A patch of protein surface that mixes greasy side chains with exposed backbone poses an awkward chemical problem: a binder has to cover the former without leaving the latter short of hydrogen-bond partners. The patch here belonged to a SPOR domain-containing protein from Halomonas, and the binder was a nanobody. Every structure and outcome below came from computation, and none was measured at the bench.

The target sequence was: GRPAEGRPIYLQIAALGSAESAQALKARLQAELSHPVRVEAATGMHRVQVGPLAHAGQVDPVRDELRRAGFDQAFIVNGAP

The starting nanobody was: QVQLVESGGGLVQPGGSLRLSCAASGFTVSNYITGWFRQDPGKEREFVAALLGRVGVEAYADSVKGRFTISRDNAKNTLYLQMNNPKPEDTAVYYCARLLNGDLAPYGGPDAYWGQGTQVTVSS

Predicted starting complex, target first:
């Protein structure tokens, strides 16, 4: 069947002013997480995000992984335009 | 109850060194994004340095990179800022913070639990 409407789901963990620190965080977290970690750069900020998540049912388990790693305020963002 | 208490501020000469301490209670420092910010009267709060969660990635503002070092002692539940080669422009009130999210923009100050601050003055 066709996928439901909408863009891919990502969880944003951090927004950093340094590309170097964002890439270091991506590398360190990737070893602890079951989903890909990416860095999205825009407007001078480097946003560290987890995704894509296949569907909304994956959000809570991934939030739990992130909370255990020290990131308890991750929030949903849609994929880049 | 989350509390953050800064200490170690004072007067320091250019080229000297100073270490700030932040004793934390009510949470385990290594389980959160914690860091240091600074503010002059009438200006926006400026990001200085942070340790990012349990993995402990260090992040620094460009203005302090290479001169300041953030660290923590998990046994004492304490965050530190080692200030080497301070300059007059480093004069500010320094605040310890536990961030509520990972927003480390250079200016503006994120949502966080904040300490009451410690004054650092750099003069000759």

Residues are numbered sequentially along each chain, not by an antibody scheme. At the start, the binder's CDR2 lay against the target's helices, with L52 covering target L16, L25 and F71. I33 in CDR1 also rested on target F71. In CDR3, G102 and L104 hydrogen-bonded, backbone to backbone, with A15 in a target strand.

The first candidate combined N101F and G102Y in CDR3, and predicted binding was sharply reduced. Binder N101 had only grazed target Q73, while G102 had bonded to A15. With both rings present, no reliable pose emerged. Crowding beside the strand was a plausible cause, but neither replacement could be blamed alone.

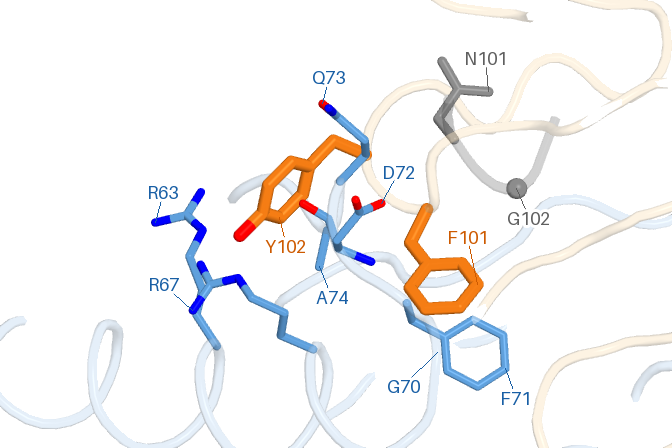
N101F and G102Y laid onto the earlier design's pose near target F71, D72 and Q73, with old side chains gray, new ones orange and target residues blue. Here and below, any dashes link polar atoms that lie close in one sampled model; the discussion ignores those that don't recur across predictions.

The binder was next changed by R54K in CDR2, and what followed was a severe impairment of computed binding. The arginine had packed against target A69 and hydrogen-bonded to the backbones of R68 and A69. The lysine version could not be placed with confidence. Positive charge alone was apparently insufficient, perhaps because lysine lacks arginine's broad fan of hydrogen-bond donors.

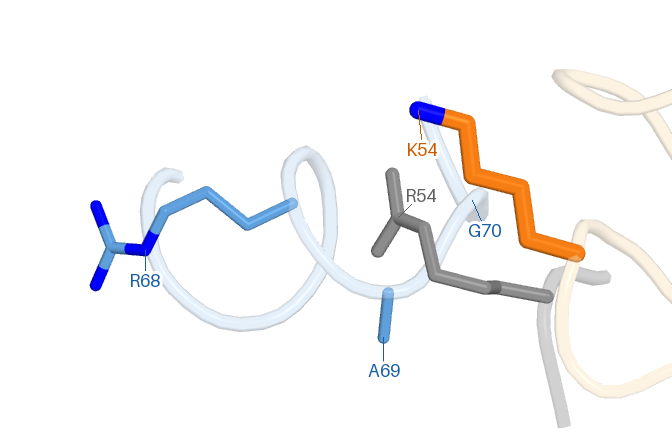
R54K beside target R68, A69 and G70.

Under V57M, also in CDR2, predicted affinity moved far downward. Valine had sat against A24, L25 and R28 on a target helix, and methionine left the complex without a trustworthy arrangement. The longer side chain may have been too much for that space.

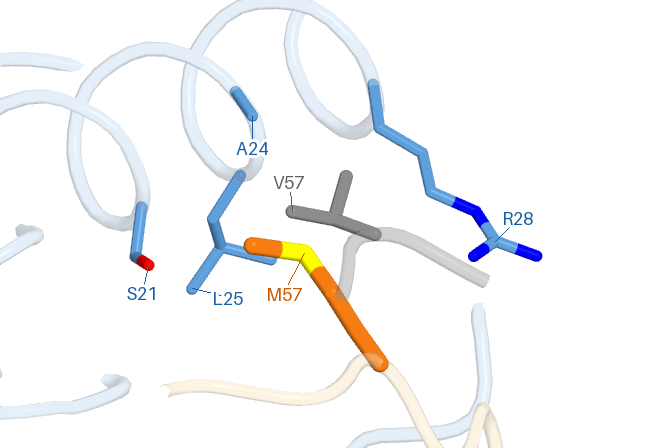
V57M facing target S21, A24, L25 and R28.

Given L100P in CDR3, the binder was expected to bind much worse. Leucine had only brushed target D72 and Q73, yet the proline candidate had no convincing pose. Proline removes a backbone NH and restricts the chain, so it may have disturbed the loop leading to the target strand.

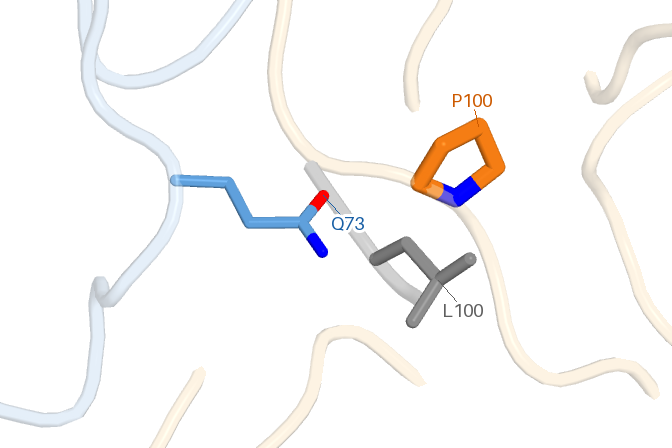
L100P near target Q73.

Introducing P106A farther along CDR3 gave looser predicted binding. Proline had made glancing contact with target M45, and alanine made no consistent contact. So small a change in contacts explained little, though the proline may have helped hold the loop's shape.

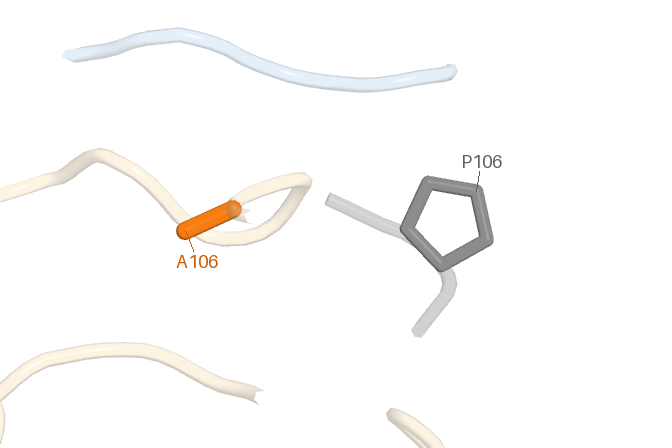
P106A, with the old binder laid onto the new pose and no target residue close enough to draw.

Modelled binding after V57I was greatly reduced. Valine's fit against target A24, L25 and R28 gave way to an uncertain pose. Isoleucine keeps valine's branching and adds just one carbon, which suggested very little spare room against this helix.

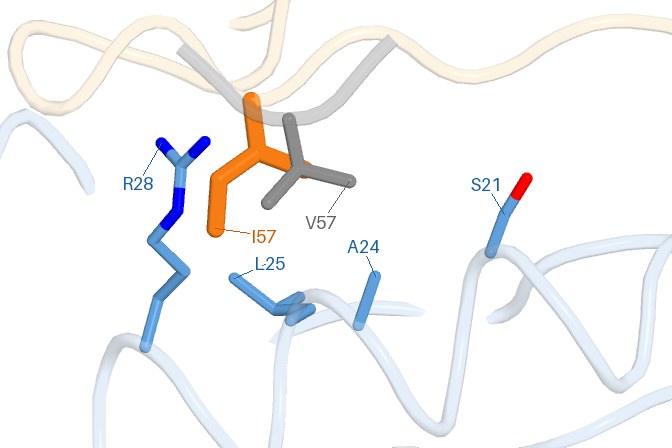
V57I facing target S21, A24, L25 and R28.

What followed L100Y was a heavy impairment of predicted binding. Tyrosine packed against target Q73, which leucine had scarcely reached, but binder G102 and L104 both lost their backbone bonds to A15. The ring seemed to gain its local contact by pulling the loop off the strand.

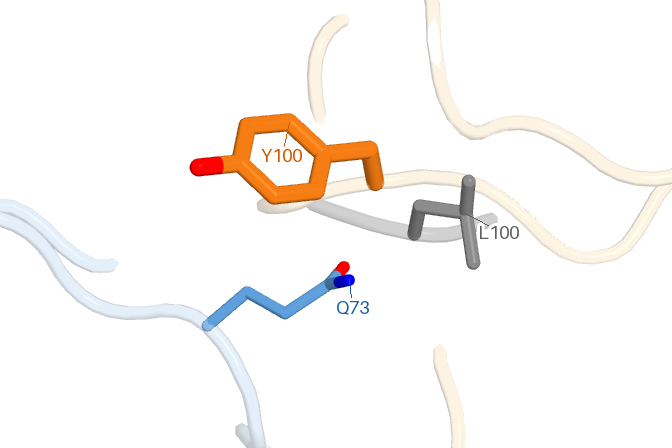
L100Y beside target Q73.

Under E58D in CDR2 together with N101S in CDR3, computed affinity fell a long way. Binder E58 had hydrogen-bonded through its backbone to target S21, and N101 had lightly touched Q73. The shortened pair yielded no dependable pose. Neither side chain had an obvious job at the interface, so the contacts left this result unexplained.

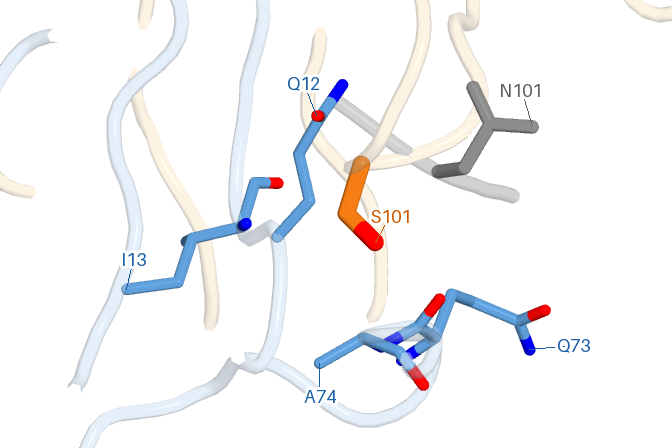
N101S near target Q12, I13, Q73 and A74.

With G102M, the binder was predicted to bind worse. Methionine kept glycine's backbone bond to target A15 and added packing on A14 and L16, but binder L52 lost its own contact with L16. A long side chain here may have competed for surface that was already covered.

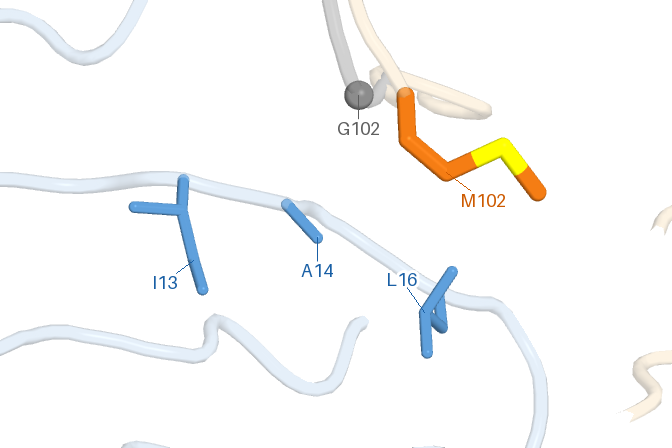
G102M against target I13, A14 and L16.

Introducing R54Q led to much looser modelled binding. Arginine's hold on target R68 and A69 was replaced by no credible pose. Glutamine can donate hydrogen bonds but is shorter and neutral. Taken with lysine, it suggested that this position needed arginine's particular combination of reach, shape and charge.

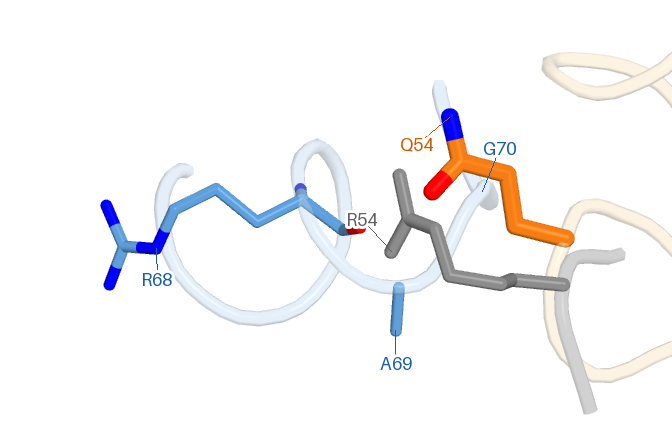
R54Q beside target R68, A69 and G70.

Predicted binding after A105I in CDR3 was markedly reduced. Alanine had packed on target M45, whereas isoleucine kept no steady contact with the target. A larger hydrophobic group helps only if it fits, and this one probably did not.

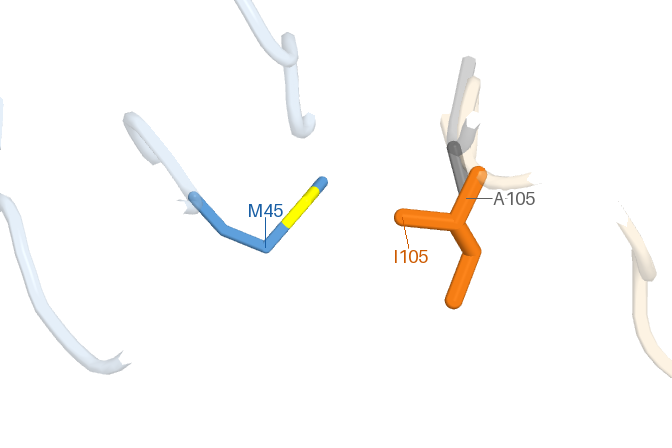
A105I near target M45.

The binder was then changed by Y32N in CDR1, and computed binding was enhanced. Tyrosine had skimmed target G70 and D72, while asparagine skimmed only G70. These faint contacts did not account for the gain. Y32N was carried forward, making this candidate the best design so far.

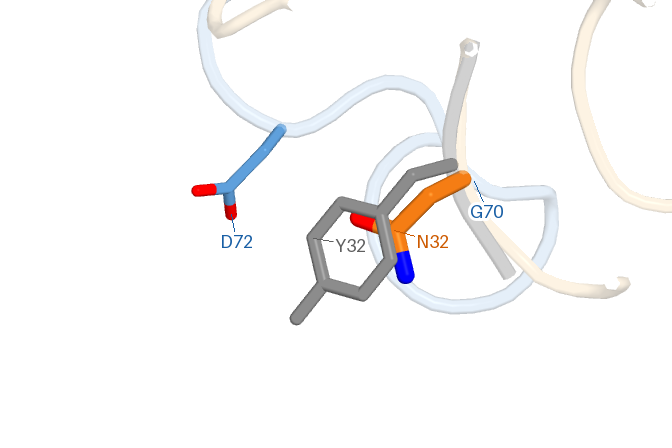
Y32N near target G70 and D72.

Under the neighboring replacement I33S, predicted affinity moved upward. Isoleucine had packed on target F71. Serine instead hydrogen-bonded to the backbone of G70, using both its own backbone and its hydroxyl. Compared with the preceding design, binder L52 gained packing on F71, and L100 settled onto target Q73 with a backbone bond. A small polar residue seemed to let the surfaces draw closer while satisfying the target's loop. I33S joined Y32N in the best design so far.

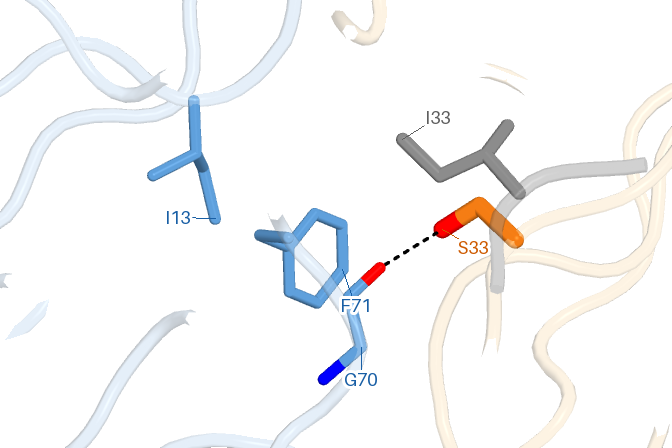
I33S beside target I13, G70 and F71.

Given D103F in CDR3, that design was expected to bind far worse. Aspartate had hardly touched target A15. Phenylalanine packed on A14 and L16 and made a backbone bond to A15, while binder L104 and A105 also gained contacts. However, L100 lost its hold on target Q73, and G102 lost a backbone bond it had by then formed with I13. The loop appeared to have slid along the strand, and the new contacts did not make up for the old.

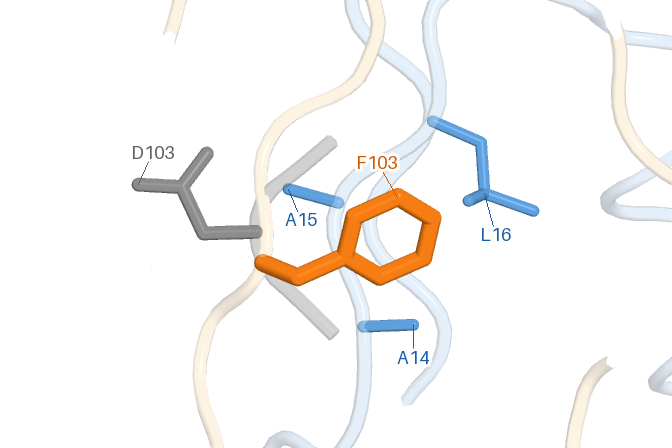
D103F against target A14, A15 and L16.

Introducing L100P with D103N gave much looser predicted binding. Proline still packed on target Q73 and made backbone bonds with D72 and Q73, though leucine's packing on D72 was gone. Asparagine, like aspartate, only grazed the strand, and binder D111 gained contact with Q73. These shifts hardly explained so large a drop. Proline's earlier result made it a suspect, but the lost charge at binder position 103 could also have mattered.

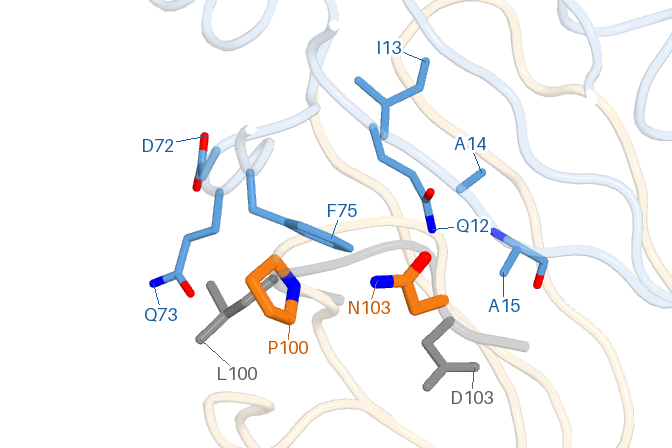
L100P and D103N near target Q12 to A15, D72, Q73 and F75.

Modelled binding after N101F with G102V was improved. Where asparagine had brushed target I13 and Q73, phenylalanine spread over Q12, I13, Q73 and F75. Valine gave up glycine's backbone bond to I13, kept the one to A15, and packed on A14 and F71. The pair thus covered hydrophobic surface while staying attached to the strand. N101F had also been in the first candidate, so the smaller partner, the altered CDR1 or both may have made the difference. Both replacements were kept in the best design so far.

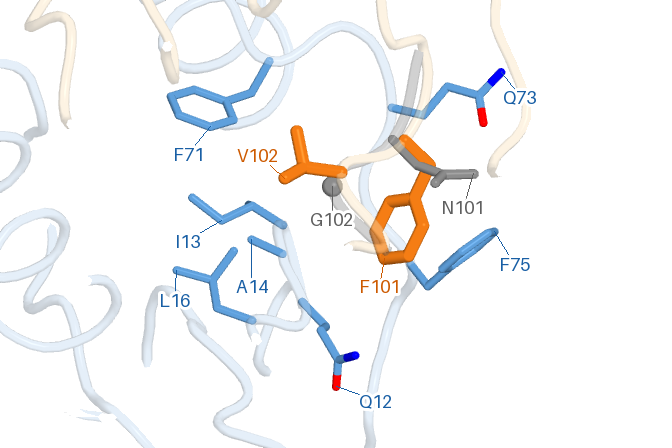
N101F and G102V against target Q12, I13, A14, L16, F71, Q73 and F75.

This design was then changed by V57M, and what followed was impaired predicted binding. Methionine still packed on target A24 and L25 but traded R28 for S21, and binder E58 lost its backbone bond to S21. As before, a side chain larger than valine appeared to fit the helix poorly.

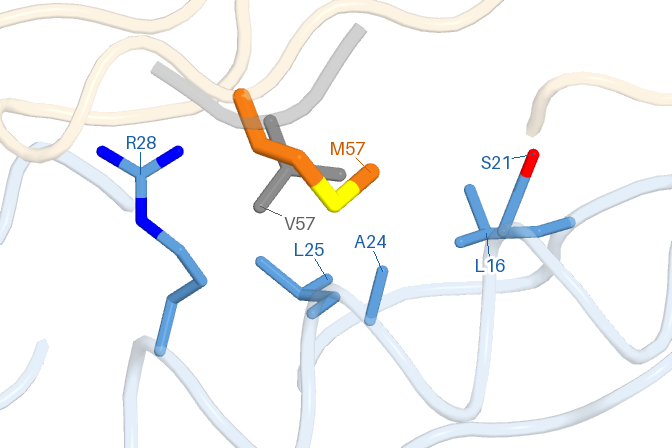
V57M among target L16, S21, A24, L25 and R28.

Under R54P, computed affinity moved steeply downward. By this stage the arginine formed a salt bridge with target E32 as well as its backbone bond to A69. Proline made neither and packed on A69 and G70. Binder V57 gained contact with target S21, but S33 lost its bonds to G70 and L52 came off F71. The arginine therefore seemed to help position its neighbors too.

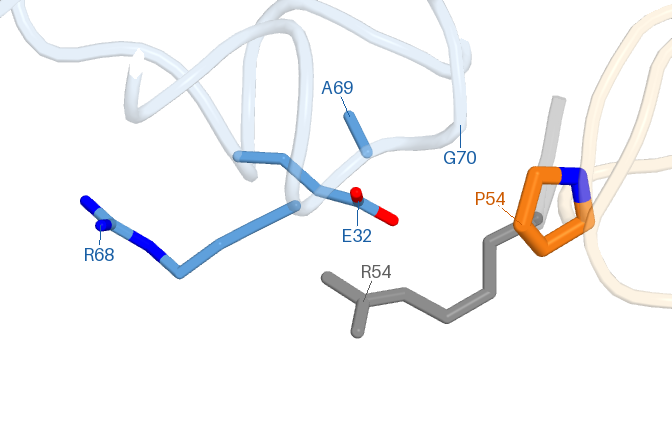
R54P near target E32, R68, A69 and G70.

With D103E, the binder was predicted to bind about as well as before. Aspartate had lightly touched target A15 and M45, and glutamate touched only A15, just as lightly. An acidic residue at the edge of the interface could apparently be lengthened at little cost. The replacement was not carried forward.

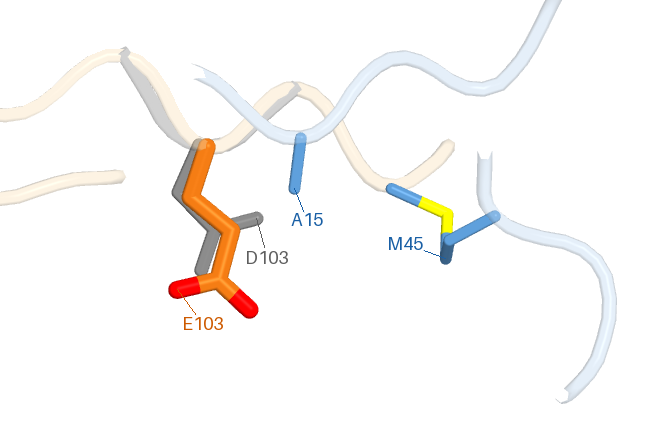
D103E near target A15 and M45.

The best design overall carried Y32N, I33S, N101F and G102V. It was predicted to bind far better than the starting nanobody, with a confidently modelled interface.

Its sequence was: QVQLVESGGGLVQPGGSLRLSCAASGFTVSNNSTGWFRQDPGKEREFVAALLGRVGVEAYADSVKGRFTISRDNAKNTLYLQMNNPKPEDTAVYYCARLLFVDLAPYGGPDAYWGQGTQVTVSS

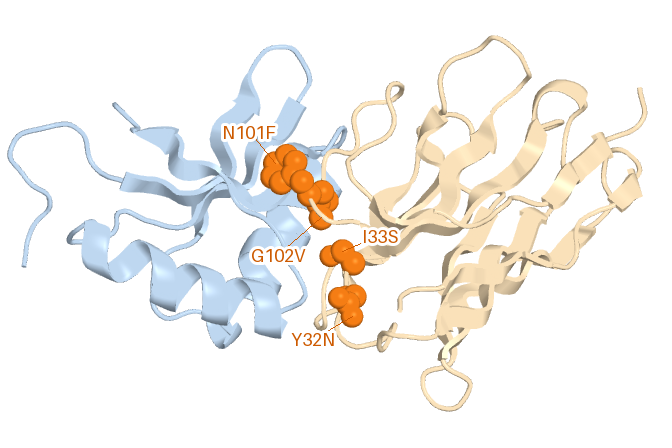
The whole final complex, with the target pale blue, the binder pale orange and side chains that differ from the start as orange spheres.

Against this target, the predictions favored backbone hydrogen bonds supported by closely fitted side chains. In CDR3, that meant leucine at 100 against target D72 and Q73, with binder positions 102 and 104 bonded to A15. It also meant phenylalanine at 101 over target I13 and F75 and compact valine at 102 against A14 and F71, a benefit seen only as a pair. Binder R98 added a salt bridge to target D72, though it was never varied.

In CDR1, the predictions favored asparagine over tyrosine at 32, and a small hydrogen-bonding serine at 33 facing target G70. In CDR2, they favored arginine at 54 for target E32 and A69, and nothing larger than valine at 57 against the helix. Binder L52 covered target L16 and F71, while the backbones of V55 and E58 held R28 and S21.

The predictions argued against proline at binder positions 54 or 100, aromatic rings at 100 or 103, long or bulky side chains at 102, extra bulk at 105, and removing P106. Above all, they disfavored new packing that came at the expense of established backbone bonds.